Eighteen single and paired changes to a minibinder against a bacterial DUF1214 domain protein

The target is a DUF1214 domain-containing protein from Bacteria, and the binder is a minibinder of 91 residues.

Target sequence: MTDAERNYFDGAKTYKVTLPKGIPEENFWSFTVYDNMTRSMLDTPQRYPRAGSRSDPSPAAEADADGSATIYFGPTQPAGVKRGNWIQTDPKKGWFTILRLYSPLEPFFTKSWRLSEVEQVN

Starting binder sequence: GGFMIDIILQPAGPHDHHHKDDGSLTDVKMRIELLDKNGNPLDVSEFDHLSINEASDVIAIVAKETAGVKSEKQAKKAMKRIYKKAVRLLQ

Predicted structure:
């Protein structure tokens, strides 16, 4: 199969995934969206193609009334969906996503967050 | 040390020759990786041809089974529970 025949999510369509309630606060999570052809982070007006439980580098996702969180992937922000719950896609590009769940161990939790430890290096 | 769980979502592989599979463009392949703090894989599970709803349900299992997990030993046990529960769900 060629790269042109590989499956990818359609940037012109809107998809959603719901994360259940009850994810512990110490289990940070993030979705990051990647360009299917380049395998690099998708380049859109949002700058960071990301939705996550922390507010850096993009606005934090907000839970629904029942405690779950629904993340939307699509070229336009759905009506009633908060900015932090929407990852903009490009209608001309295919994409895939990685959801990362961070579960640091107890010794890791005892360390204070330092600016150098949380800075992103571009 | 610490660990991470990566859940890679991409469309299902191209091989659906059958109308009964619904031929949904939203069918996904899901790869679940347990990684150490350096990003090295410790365990992997993979499921193909999940609907979006099934993928959401498996993600819910992952979140539930990793709640309160604090060690690599516990994380490896959680991966086994995740696999077992996901297989049961997807039957």
């Amino acid at each position: 199969m060629t790269d042109a025949e590989r499956n990818y999510f359609d940037g012109a369509k809107t998809y959603k995934v719901t994360l259940p309630k009850g994810i512990p606060e110490e289990n940070f999570w993030s979705f990051t969206v990647y360009d299917n052809m380049t395998r690099s982070m998708l380049d859109t007006p949002q700058r960071y193609p990301r939705a996550g439980s922390r507010s850096d580098p993009s606005p934090a996702a907000e839970a629904d009334a029942d405690g779950s969180a629904t993340i939307y992937f699509g070229p336009t922000q759905p009506a009633g969906v908060k900015r932090g719950n929407w990852i903009q896609t490009d209608p001309k590009k295919g994409w895939f996503t990685i959801l990362r769940l961070y579960s640091p161990l107890e010794p890791f939790f005892t360390k204070s967050w330092r600016l150098s430890e949380v800075e992103q290096v571009n | 040390g610490g660990f991470m769980i990566d859940i890679i979502l991409q469309p299902a592989g191209p091989h659906d020759h059958h109308h009964k599979d619904d031929g949904s463009l939203t069918d996904v392949k899901m790869r679940i990786e347990l990684l150490d703090k350096n990003g090295n894989p410790l365990d992997v599970s993979e499921f193909d041809h999940l609907s979006i709803n099934e993928a959401s349900d498996v993600i819910a299992i992952v979140a539930k089974e990793t709640a309160g997990v604090k060690s690599e030993k516990q994380a490896k046990k959680a991966m086994k529970r995740i696999y077992k529960k996901a297989v049961r769900l997807l039957q």

Every structure and every binding effect described here is a computed prediction, and nothing has been measured.

The first step makes one change, p.Leu9Lys, to the starting design, which serves as the incumbent, meaning the best design so far. Taken on its own, p.Leu9Lys appears to disfavor binding strongly, as far as the prediction goes, so the incumbent stays. Leu9 sits on the binder's first strand, where its backbone hydrogen-bonds with the backbone of the target's Thr97 and its side chain rests against the same residue. With lysine there, the model finds no placement of the binder that it trusts, so there are no new contacts to read. A likely reason is that a charged side chain replaces a nonpolar one at a buried-looking edge of the interface.

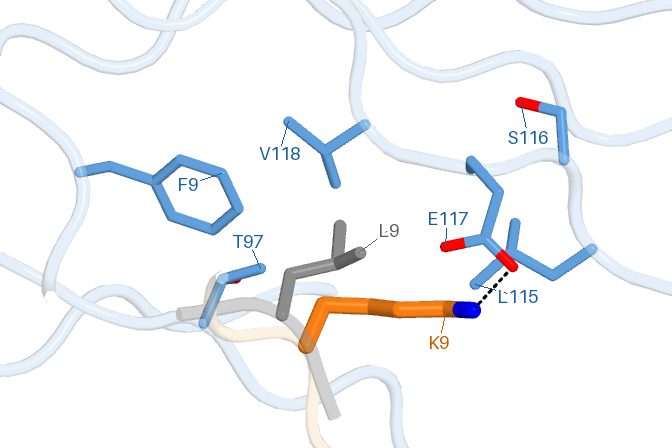
Close-up of p.Leu9Lys, with the old side chain in gray, the new one in orange and the target's residues, among them Phe9, Thr97 and Leu115, in blue. In every panel, a dashed line is a polar contact in that particular model; the text goes by what most predictions agree on, which may be fewer bonds.

The next step pairs p.Ile7Trp with p.Gln10Leu, both on the first strand. The pair is likely, relative to the incumbent, to be highly detrimental to binding the target, and it is dropped. In the incumbent, Ile7 pairs backbone to backbone with the target's Leu99 and also lies against it, while Gln10 only grazes the target's Phe9 and Phe96. The model cannot place the altered binder reliably. Tryptophan is far larger than isoleucine and may not fit beside Leu99, but the two changes come together, so neither can be blamed alone.

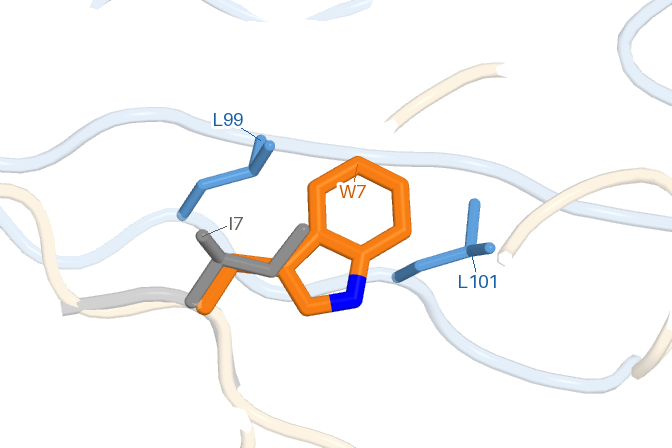
Close-up of p.Ile7Trp, with the target's Leu99 and Leu101.

The third step moves to the far end of the binder's helix, with p.Ala60Leu on the helix and p.Ala67Phe in the loop just after it. Model output for this pair: essentially unaltered binding to the target. The incumbent is kept. Ala60 touches the target's Pro20, and leucine extends that contact to Gly22 and Ile23. Ala67 touches the target's Pro24, and phenylalanine adds Glu26. At the same time the whole pose shifts, and the backbone hydrogen bond from the binder's Ala12 to the target's Asn7 disappears. Perhaps the extra nonpolar contact and that loss offset each other.

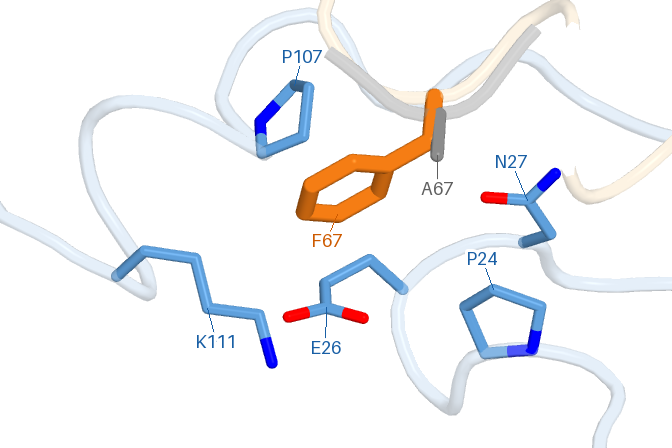
Close-up of p.Ala67Phe, with the old binder laid onto the new pose and the target's Pro24, Glu26 and Lys111 among the residues drawn.

Back on the first strand, the fourth step combines p.Ile5Leu and p.Ile7Arg. With both introduced, the predicted affinity of the binder for the target falls steeply, and the incumbent remains. Both isoleucines pair through their backbones with the target, Ile5 with Leu101 and Ile7 with Leu99, and Ile7 also lies against Leu99. No dependable pose comes back for the variant. Leucine for isoleucine is a mild swap, whereas arginine puts a positive charge beside a nonpolar leucine, so arginine is the likelier culprit, though the pairing leaves that unproven.

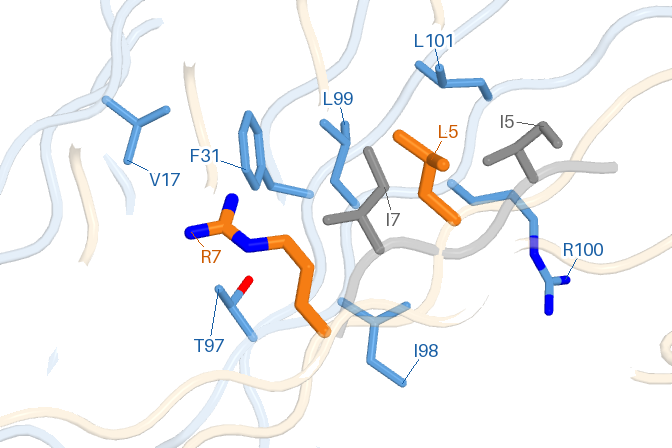
Close-up of p.Ile7Arg and p.Ile5Leu, laid onto the earlier design's pose, with the target's Leu99, Arg100 and Leu101 among the residues drawn.

The fifth step is the single change p.Asp6Glu. Binding is evaluated by computation for p.Asp6Glu, which neither helps nor hurts to any clear degree, so the incumbent is not replaced. Asp6, on the first strand, forms a salt bridge with the target's Arg100 and rests against Ile98. Glutamate keeps both interactions. The pose moves a little, and the binder's Leu25 now reaches the target's Phe9 and Tyr15. The negative charge is what the two side chains share, which probably explains why the swap is tolerated.

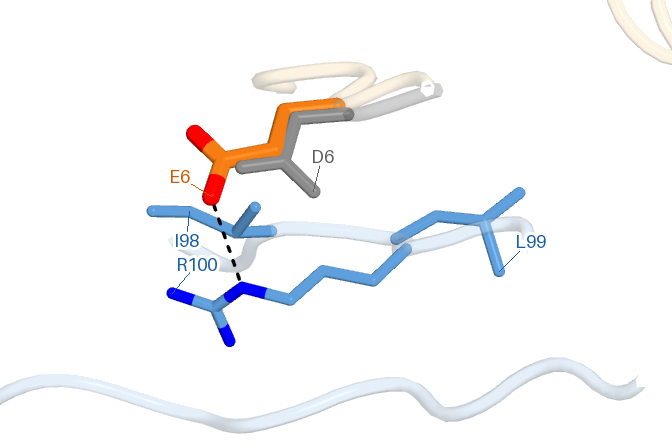
Close-up of p.Asp6Glu, with the target's Ile98, Leu99 and Arg100.

The sixth step returns to the loop after the helix with p.Ala67Lys alone. Carrying p.Ala67Lys, the binder is probably no different a binder from the incumbent, which stays in place. Lysine still lies against the target's Pro24, as alanine does. Around it the pose shifts: the binder's Leu25 gains contact with the target's Phe9 and Tyr15, and Val62 with Leu101, while Ala12 loses its backbone hydrogen bond to Asn7. A small side chain and a long charged one score alike here, which suggests that this position asks for little.

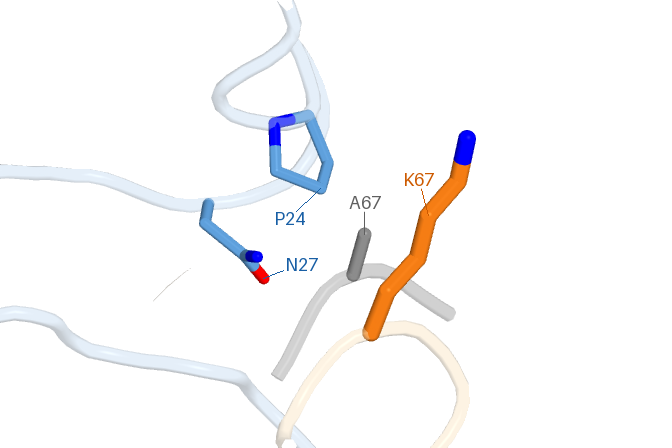
Close-up of p.Ala67Lys, with the target's Pro24 and Asn27.

The seventh step joins p.Leu35Phe, on the second strand, with p.Ala67Ser. Taken together, the two changes appear to be binding-neutral in the prediction, and the incumbent carries on. Leu35 only brushes the target's Arg100, and phenylalanine has no lasting contact at all. Ser67 touches the target's Pro24 and Asn27 lightly, where alanine sits firmly against Pro24. The Ala12 hydrogen bond to Asn7 is lost again as the pose shifts. Since neither side chain has much contact to lose, a flat result is unsurprising.

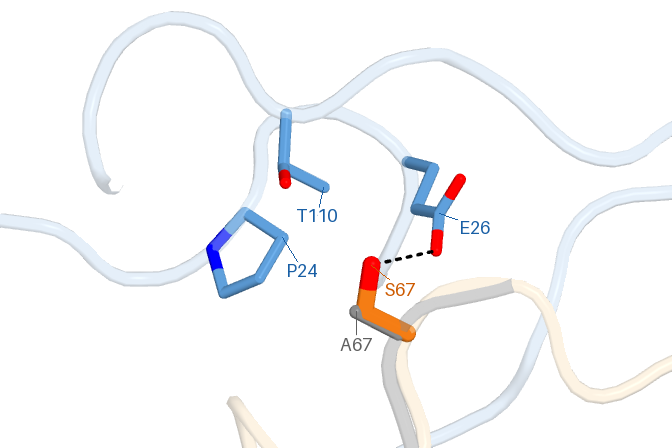
Close-up of p.Ala67Ser, with the old binder laid onto the new pose and the target's Pro24, Glu26 and Thr110.

The eighth step changes two neighbors on the first strand, p.Ile8His and p.Leu9Asn. The pair is likely, relative to the incumbent, to be severely detrimental to binding the target, and it is set aside. His8 still lies against the target's Ile98, as Ile8 does. Asn9 keeps the backbone pairing with Thr97 but loses the side-chain contact that Leu9 makes there. So the strand pairing at position 9 survives and the prediction still collapses. Swapping two nonpolar side chains for polar ones is a plausible cause, and it agrees with the earlier failure of lysine at position 9, but the share due to His8 is unknown.

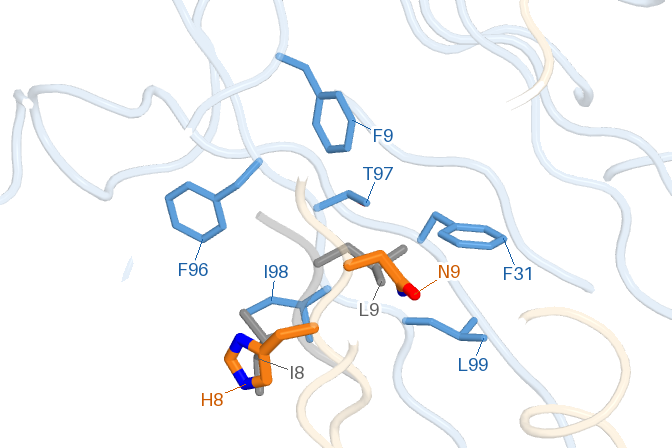
Close-up of p.Leu9Asn and p.Ile8His, with the target's Phe96, Thr97 and Ile98 among the residues drawn.

The ninth step tries p.Ile7Val with p.Pro14Arg, the second of these in the loop after the first strand. Model output for the pair: badly impaired binding to the target. The incumbent holds. Ile7 has its usual backbone pairing and side-chain contact with the target's Leu99, and Pro14 only skims Glu5 and Asn7. The variant has no trustworthy pose. Valine is nonpolar and just slightly smaller than isoleucine, so such a large drop is hard to pin on it, and the contacts do not settle which change matters.

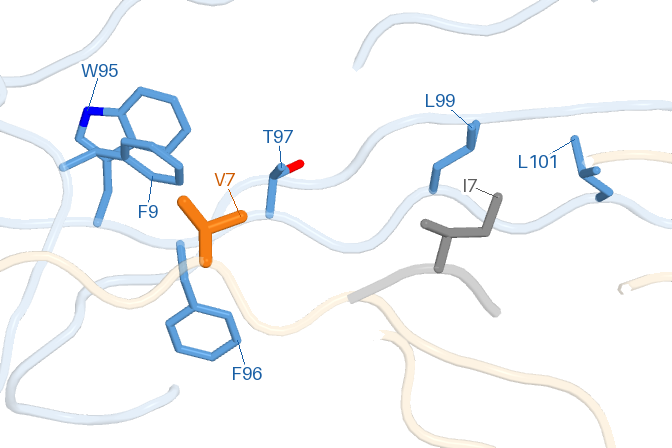
Close-up of p.Ile7Val, laid onto the earlier design's pose, with the target's Phe96, Leu99 and Leu101 among the residues drawn.

The tenth step makes one change in that same loop, p.Gly13Ser. With p.Gly13Ser introduced, the predicted affinity of the binder for the target rises, a plain gain, and this design becomes the new incumbent. Gly13 gives a backbone hydrogen bond to the target's Asn7. Ser13 loses it and merely grazes Arg6 and Asn7. The new contacts appear two residues along, where the binder's His15 pairs backbone to backbone with the target's Arg6, hydrogen-bonds to Tyr8 and lies against that ring. Those contacts may account for some of the gain, but that is only an inference.

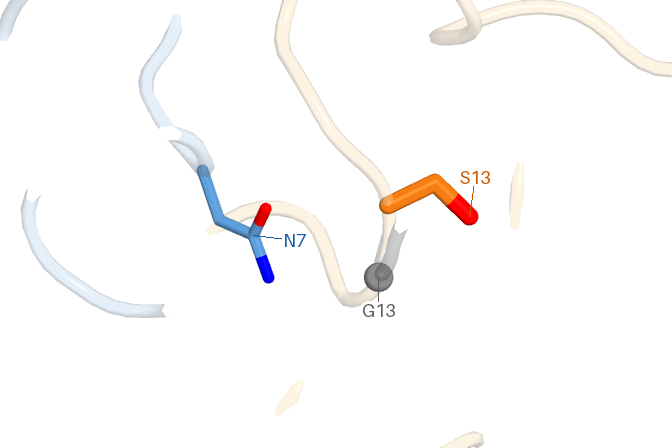
Close-up of p.Gly13Ser, with the target's Asn7.

The eleventh step changes another loop glycine, p.Gly23His. Binding is evaluated by computation for p.Gly23His, which neither helps nor hurts noticeably, so the incumbent with Ser13 stays. Neither glycine nor histidine has a lasting contact with the target at this position. Yet all the His15 contacts with Arg6 and Tyr8 vanish. That the prediction stays level without them suggests that they matter less than the previous step might imply.

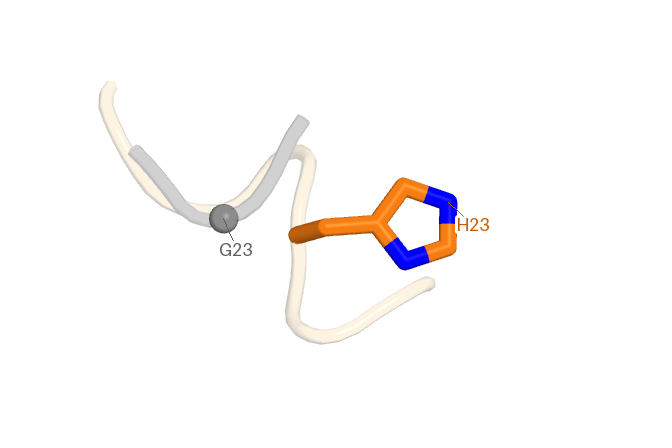
Close-up of p.Gly23His, with the old binder laid onto the new pose and no target residue near enough to be drawn.

The twelfth step goes back to position 13 with p.Ser13Thr. Carrying p.Ser13Thr, the binder is probably no different a binder from the incumbent, and serine is retained. Threonine grazes the target's Arg6 and Asn7 just as serine does. Nearby, His15 loses its hydrogen bond to Tyr8 and comes to rest against the target's Asp10. Serine and threonine are both small and carry a hydroxyl group, which fits their near-equal results.

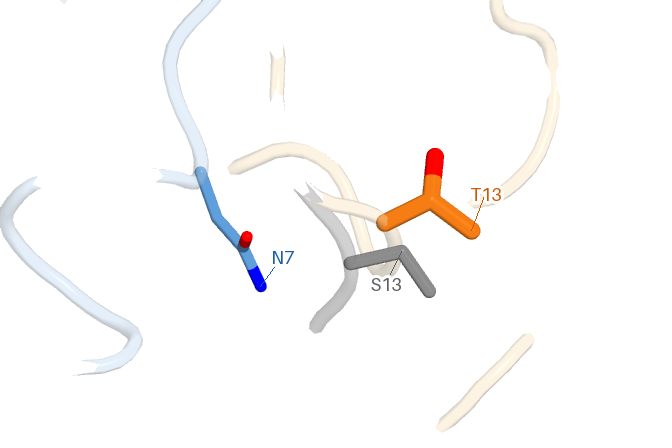
Close-up of p.Ser13Thr, with the target's Asn7.

The thirteenth step revisits two positions on the first strand, with p.Ile7Leu and p.Gln10Gly together. As a pair, they appear to favor binding strongly in the prediction, and the design carrying them, along with Ser13, is the new incumbent. In the previous incumbent Ile7 has only its backbone pairing with the target's Leu99. Leu7 keeps that pairing and adds side-chain contact with Leu99. Gln10 gives up a side-chain hydrogen bond to the backbone of Asn7, and Gly10 just skims Asn7 and Phe9. The pose shifts, the binder's Gly1 gains a backbone hydrogen bond to the target's Tyr102, and the His15 contacts go. Leucine against leucine is a good nonpolar match, but the improvement belongs to the pair, since neither change is tested alone.

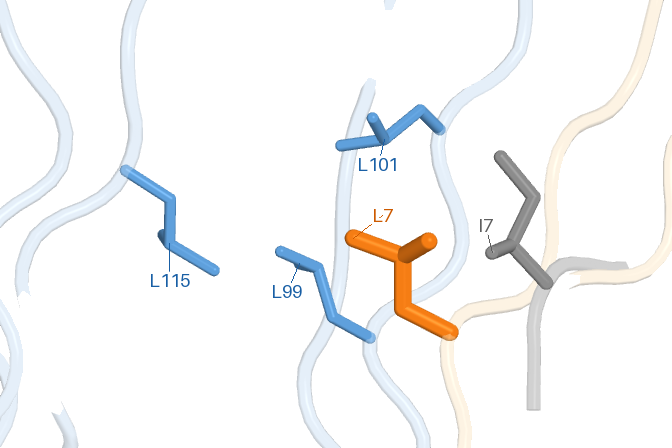
Close-up of p.Ile7Leu, with the target's Leu99, Leu101 and Leu115.

The fourteenth step tests the new glycine with p.Gly10Glu. The change is likely, relative to the incumbent, to be strongly detrimental to binding the target, so Gly10 stays. On local contacts alone this looks odd: Glu10 forms a salt bridge with the target's Arg39 and lies against Phe96, far more than glycine offers. Other contacts appear too, from the binder's Leu7 to Leu101, Val28 to Phe9 and Ala63 to Ile23. But the pose shifts, and the binder loses Gly1's hydrogen bond to Tyr102 and Phe3's contact with Leu105. A larger, charged side chain probably forces that move, and a new salt bridge does not make up for it.

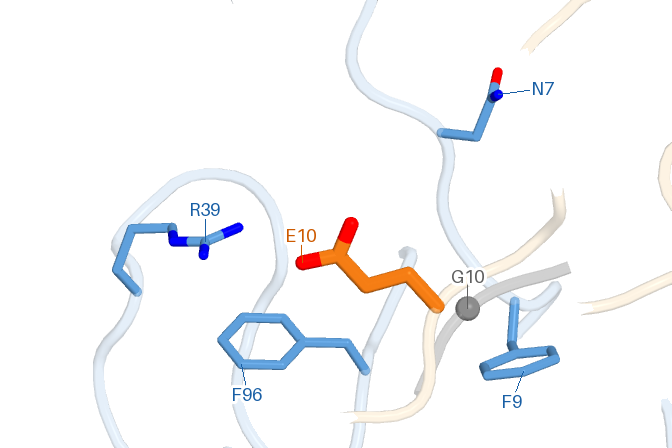
Close-up of p.Gly10Glu, with the target's Asn7, Phe9, Arg39 and Phe96.

The fifteenth step pairs p.Leu25Ser, in the loop before the second strand, with p.Ile52Leu on the helix. Model output for the two: heavily impaired binding to the target. The incumbent is unchanged. Ser25 keeps the backbone hydrogen bond to the target's Glu117 that Leu25 makes. Ile52 lies against Leu115 and Glu117, and Leu52 has no stable contact. Gly1 and Phe3 again lose their contacts with Tyr102 and Leu105, with Phe3 turning to Pro104 and Phe109 and Met4 to Tyr102. The lost contact at position 52 is one candidate cause, though the loss of a nonpolar side chain at 25 cannot be excluded.

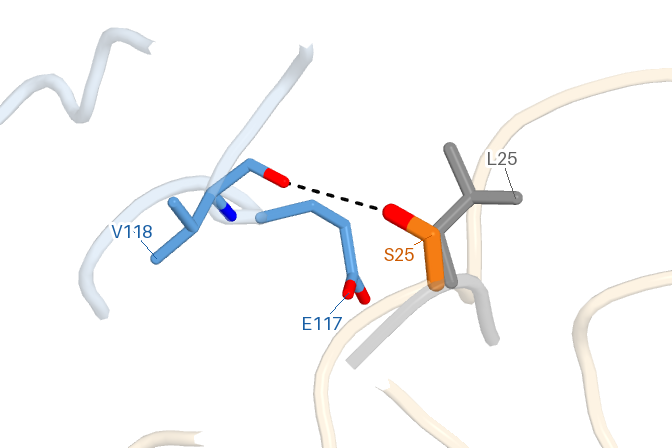
Close-up of p.Leu25Ser, with the target's Glu117 and Val118.

The sixteenth step makes two changes late in the helix, p.Lys64Asp and p.Thr66Ile. With both introduced, the predicted affinity of the binder for the target holds steady, and the incumbent is kept. Lys64 lies against the target's Lys111, which Asp64 scarcely reaches. Thr66 skims Glu106, Pro107 and Phe108, and Ile66 settles against Phe108. The binder's Ile52, Ala63 and Lys70 also gain contact with Ser116, Phe108 and Glu106. More contacts do not bring a better prediction here, and the contacts do not say why.

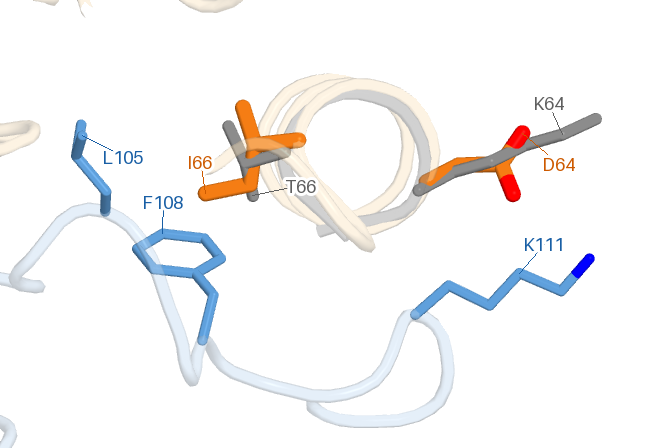
Close-up of p.Thr66Ile and p.Lys64Asp, with the target's Leu105, Phe108 and Lys111.

The seventeenth step is a small enlargement on the helix, p.Ala63Val. Binding is evaluated by computation for p.Ala63Val, which hurts binding badly, so alanine stays. Ala63 lightly touches the target's Phe108, Phe109 and Thr110, and Val63 has no firm contact. The pose shifts as it does in the fifteenth step: Gly1 and Phe3 lose Tyr102 and Leu105, while Phe3 finds Pro104 and Phe109, and Met4 finds Tyr102. The extra bulk of valine may be what pushes the helix out of place.

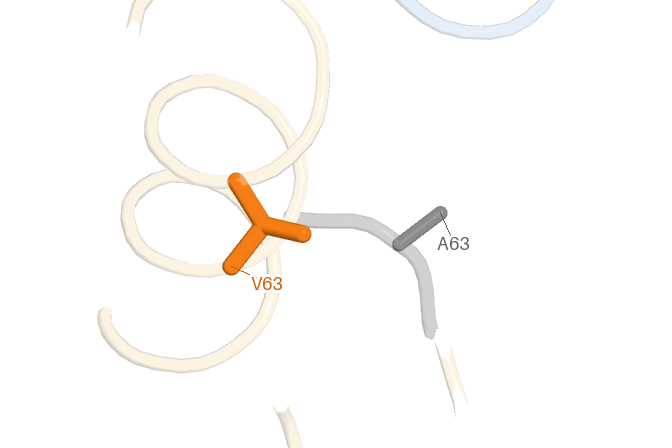
Close-up of p.Ala63Val, with the old binder laid onto the new pose and no target residue near enough to be drawn.

The eighteenth step enlarges a residue at the start of the first strand, p.Gly2Trp. Carrying p.Gly2Trp, the binder is probably a much weaker binder than the incumbent, which therefore stands. Gly2 skims the target's Tyr102, Ser103, Pro104 and Leu105, and Trp2 grazes only Ser103. The same rearrangement of Gly1, Phe3 and Met4 follows. A very large aromatic side chain probably does not fit where glycine lies this close to the target.

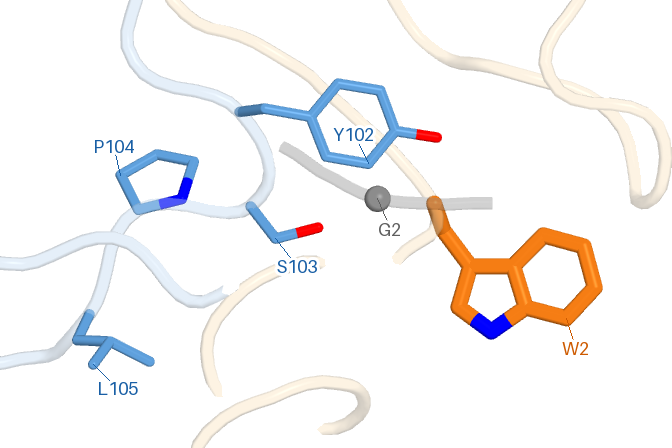
Close-up of p.Gly2Trp, with the target's Tyr102, Ser103, Pro104 and Leu105.

That is the last step, and the best design overall is the one from the thirteenth, which differs from the start by p.Gly13Ser, p.Ile7Leu and p.Gln10Gly and is predicted to bind far better than it.

Final binder sequence: GGFMIDLILGPASPHDHHHKDDGSLTDVKMRIELLDKNGNPLDVSEFDHLSINEASDVIAIVAKETAGVKSEKQAKKAMKRIYKKAVRLLQ

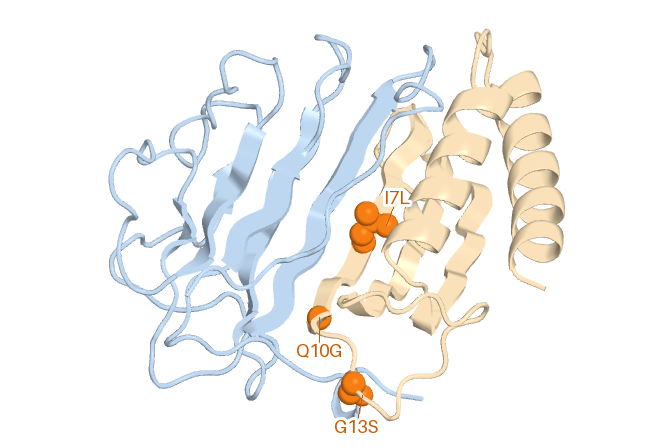
The whole final complex, with the target in pale blue, the binder in pale orange and the side chains that differ from the start as orange spheres.

What this target wants, according to the predictions, is first of all a well-seated edge strand. The binder's Phe3, Ile5, Leu7 and Leu9 pair through their backbones with the target's Ser103, Leu101, Leu99 and Thr97. The predictions favor nonpolar side chains here. Position 9 tolerates neither lysine nor, alongside a change at 8, asparagine. Position 7 does best as leucine, while tryptophan, arginine and valine all fail there, though every one of these is tested with a partner change. Position 6 needs a negative charge facing Arg100, and aspartate and glutamate serve equally.

Small residues matter as much. The predictions favor glycine at positions 2 and 10 and alanine at 63, and a bulkier side chain at any of them goes with a shifted pose and the loss of the contacts from Gly1 to Tyr102 and from Phe3 to Leu105. At position 13 a small hydroxyl side chain, serine or threonine, is preferred to glycine.

The rest of the final interface is polar contact around the target's end. Binder residues 24 to 26 hydrogen-bond to Glu117, Asp27 and Asp48 form salt bridges with Arg6, and Asn53, Ser56 and Asp57 engage Arg114 and its neighbor Leu115. These are reasonable to preserve, though apart from the paired change at 25 and 52 none of this region is tested. Positions 23 and 67 look permissive, the latter only in the earlier pose. Above all, the predictions advise against judging a change by its new local contacts: the salt bridge at position 10 comes with a much worse result, because what counts is whether the whole binder keeps its seat.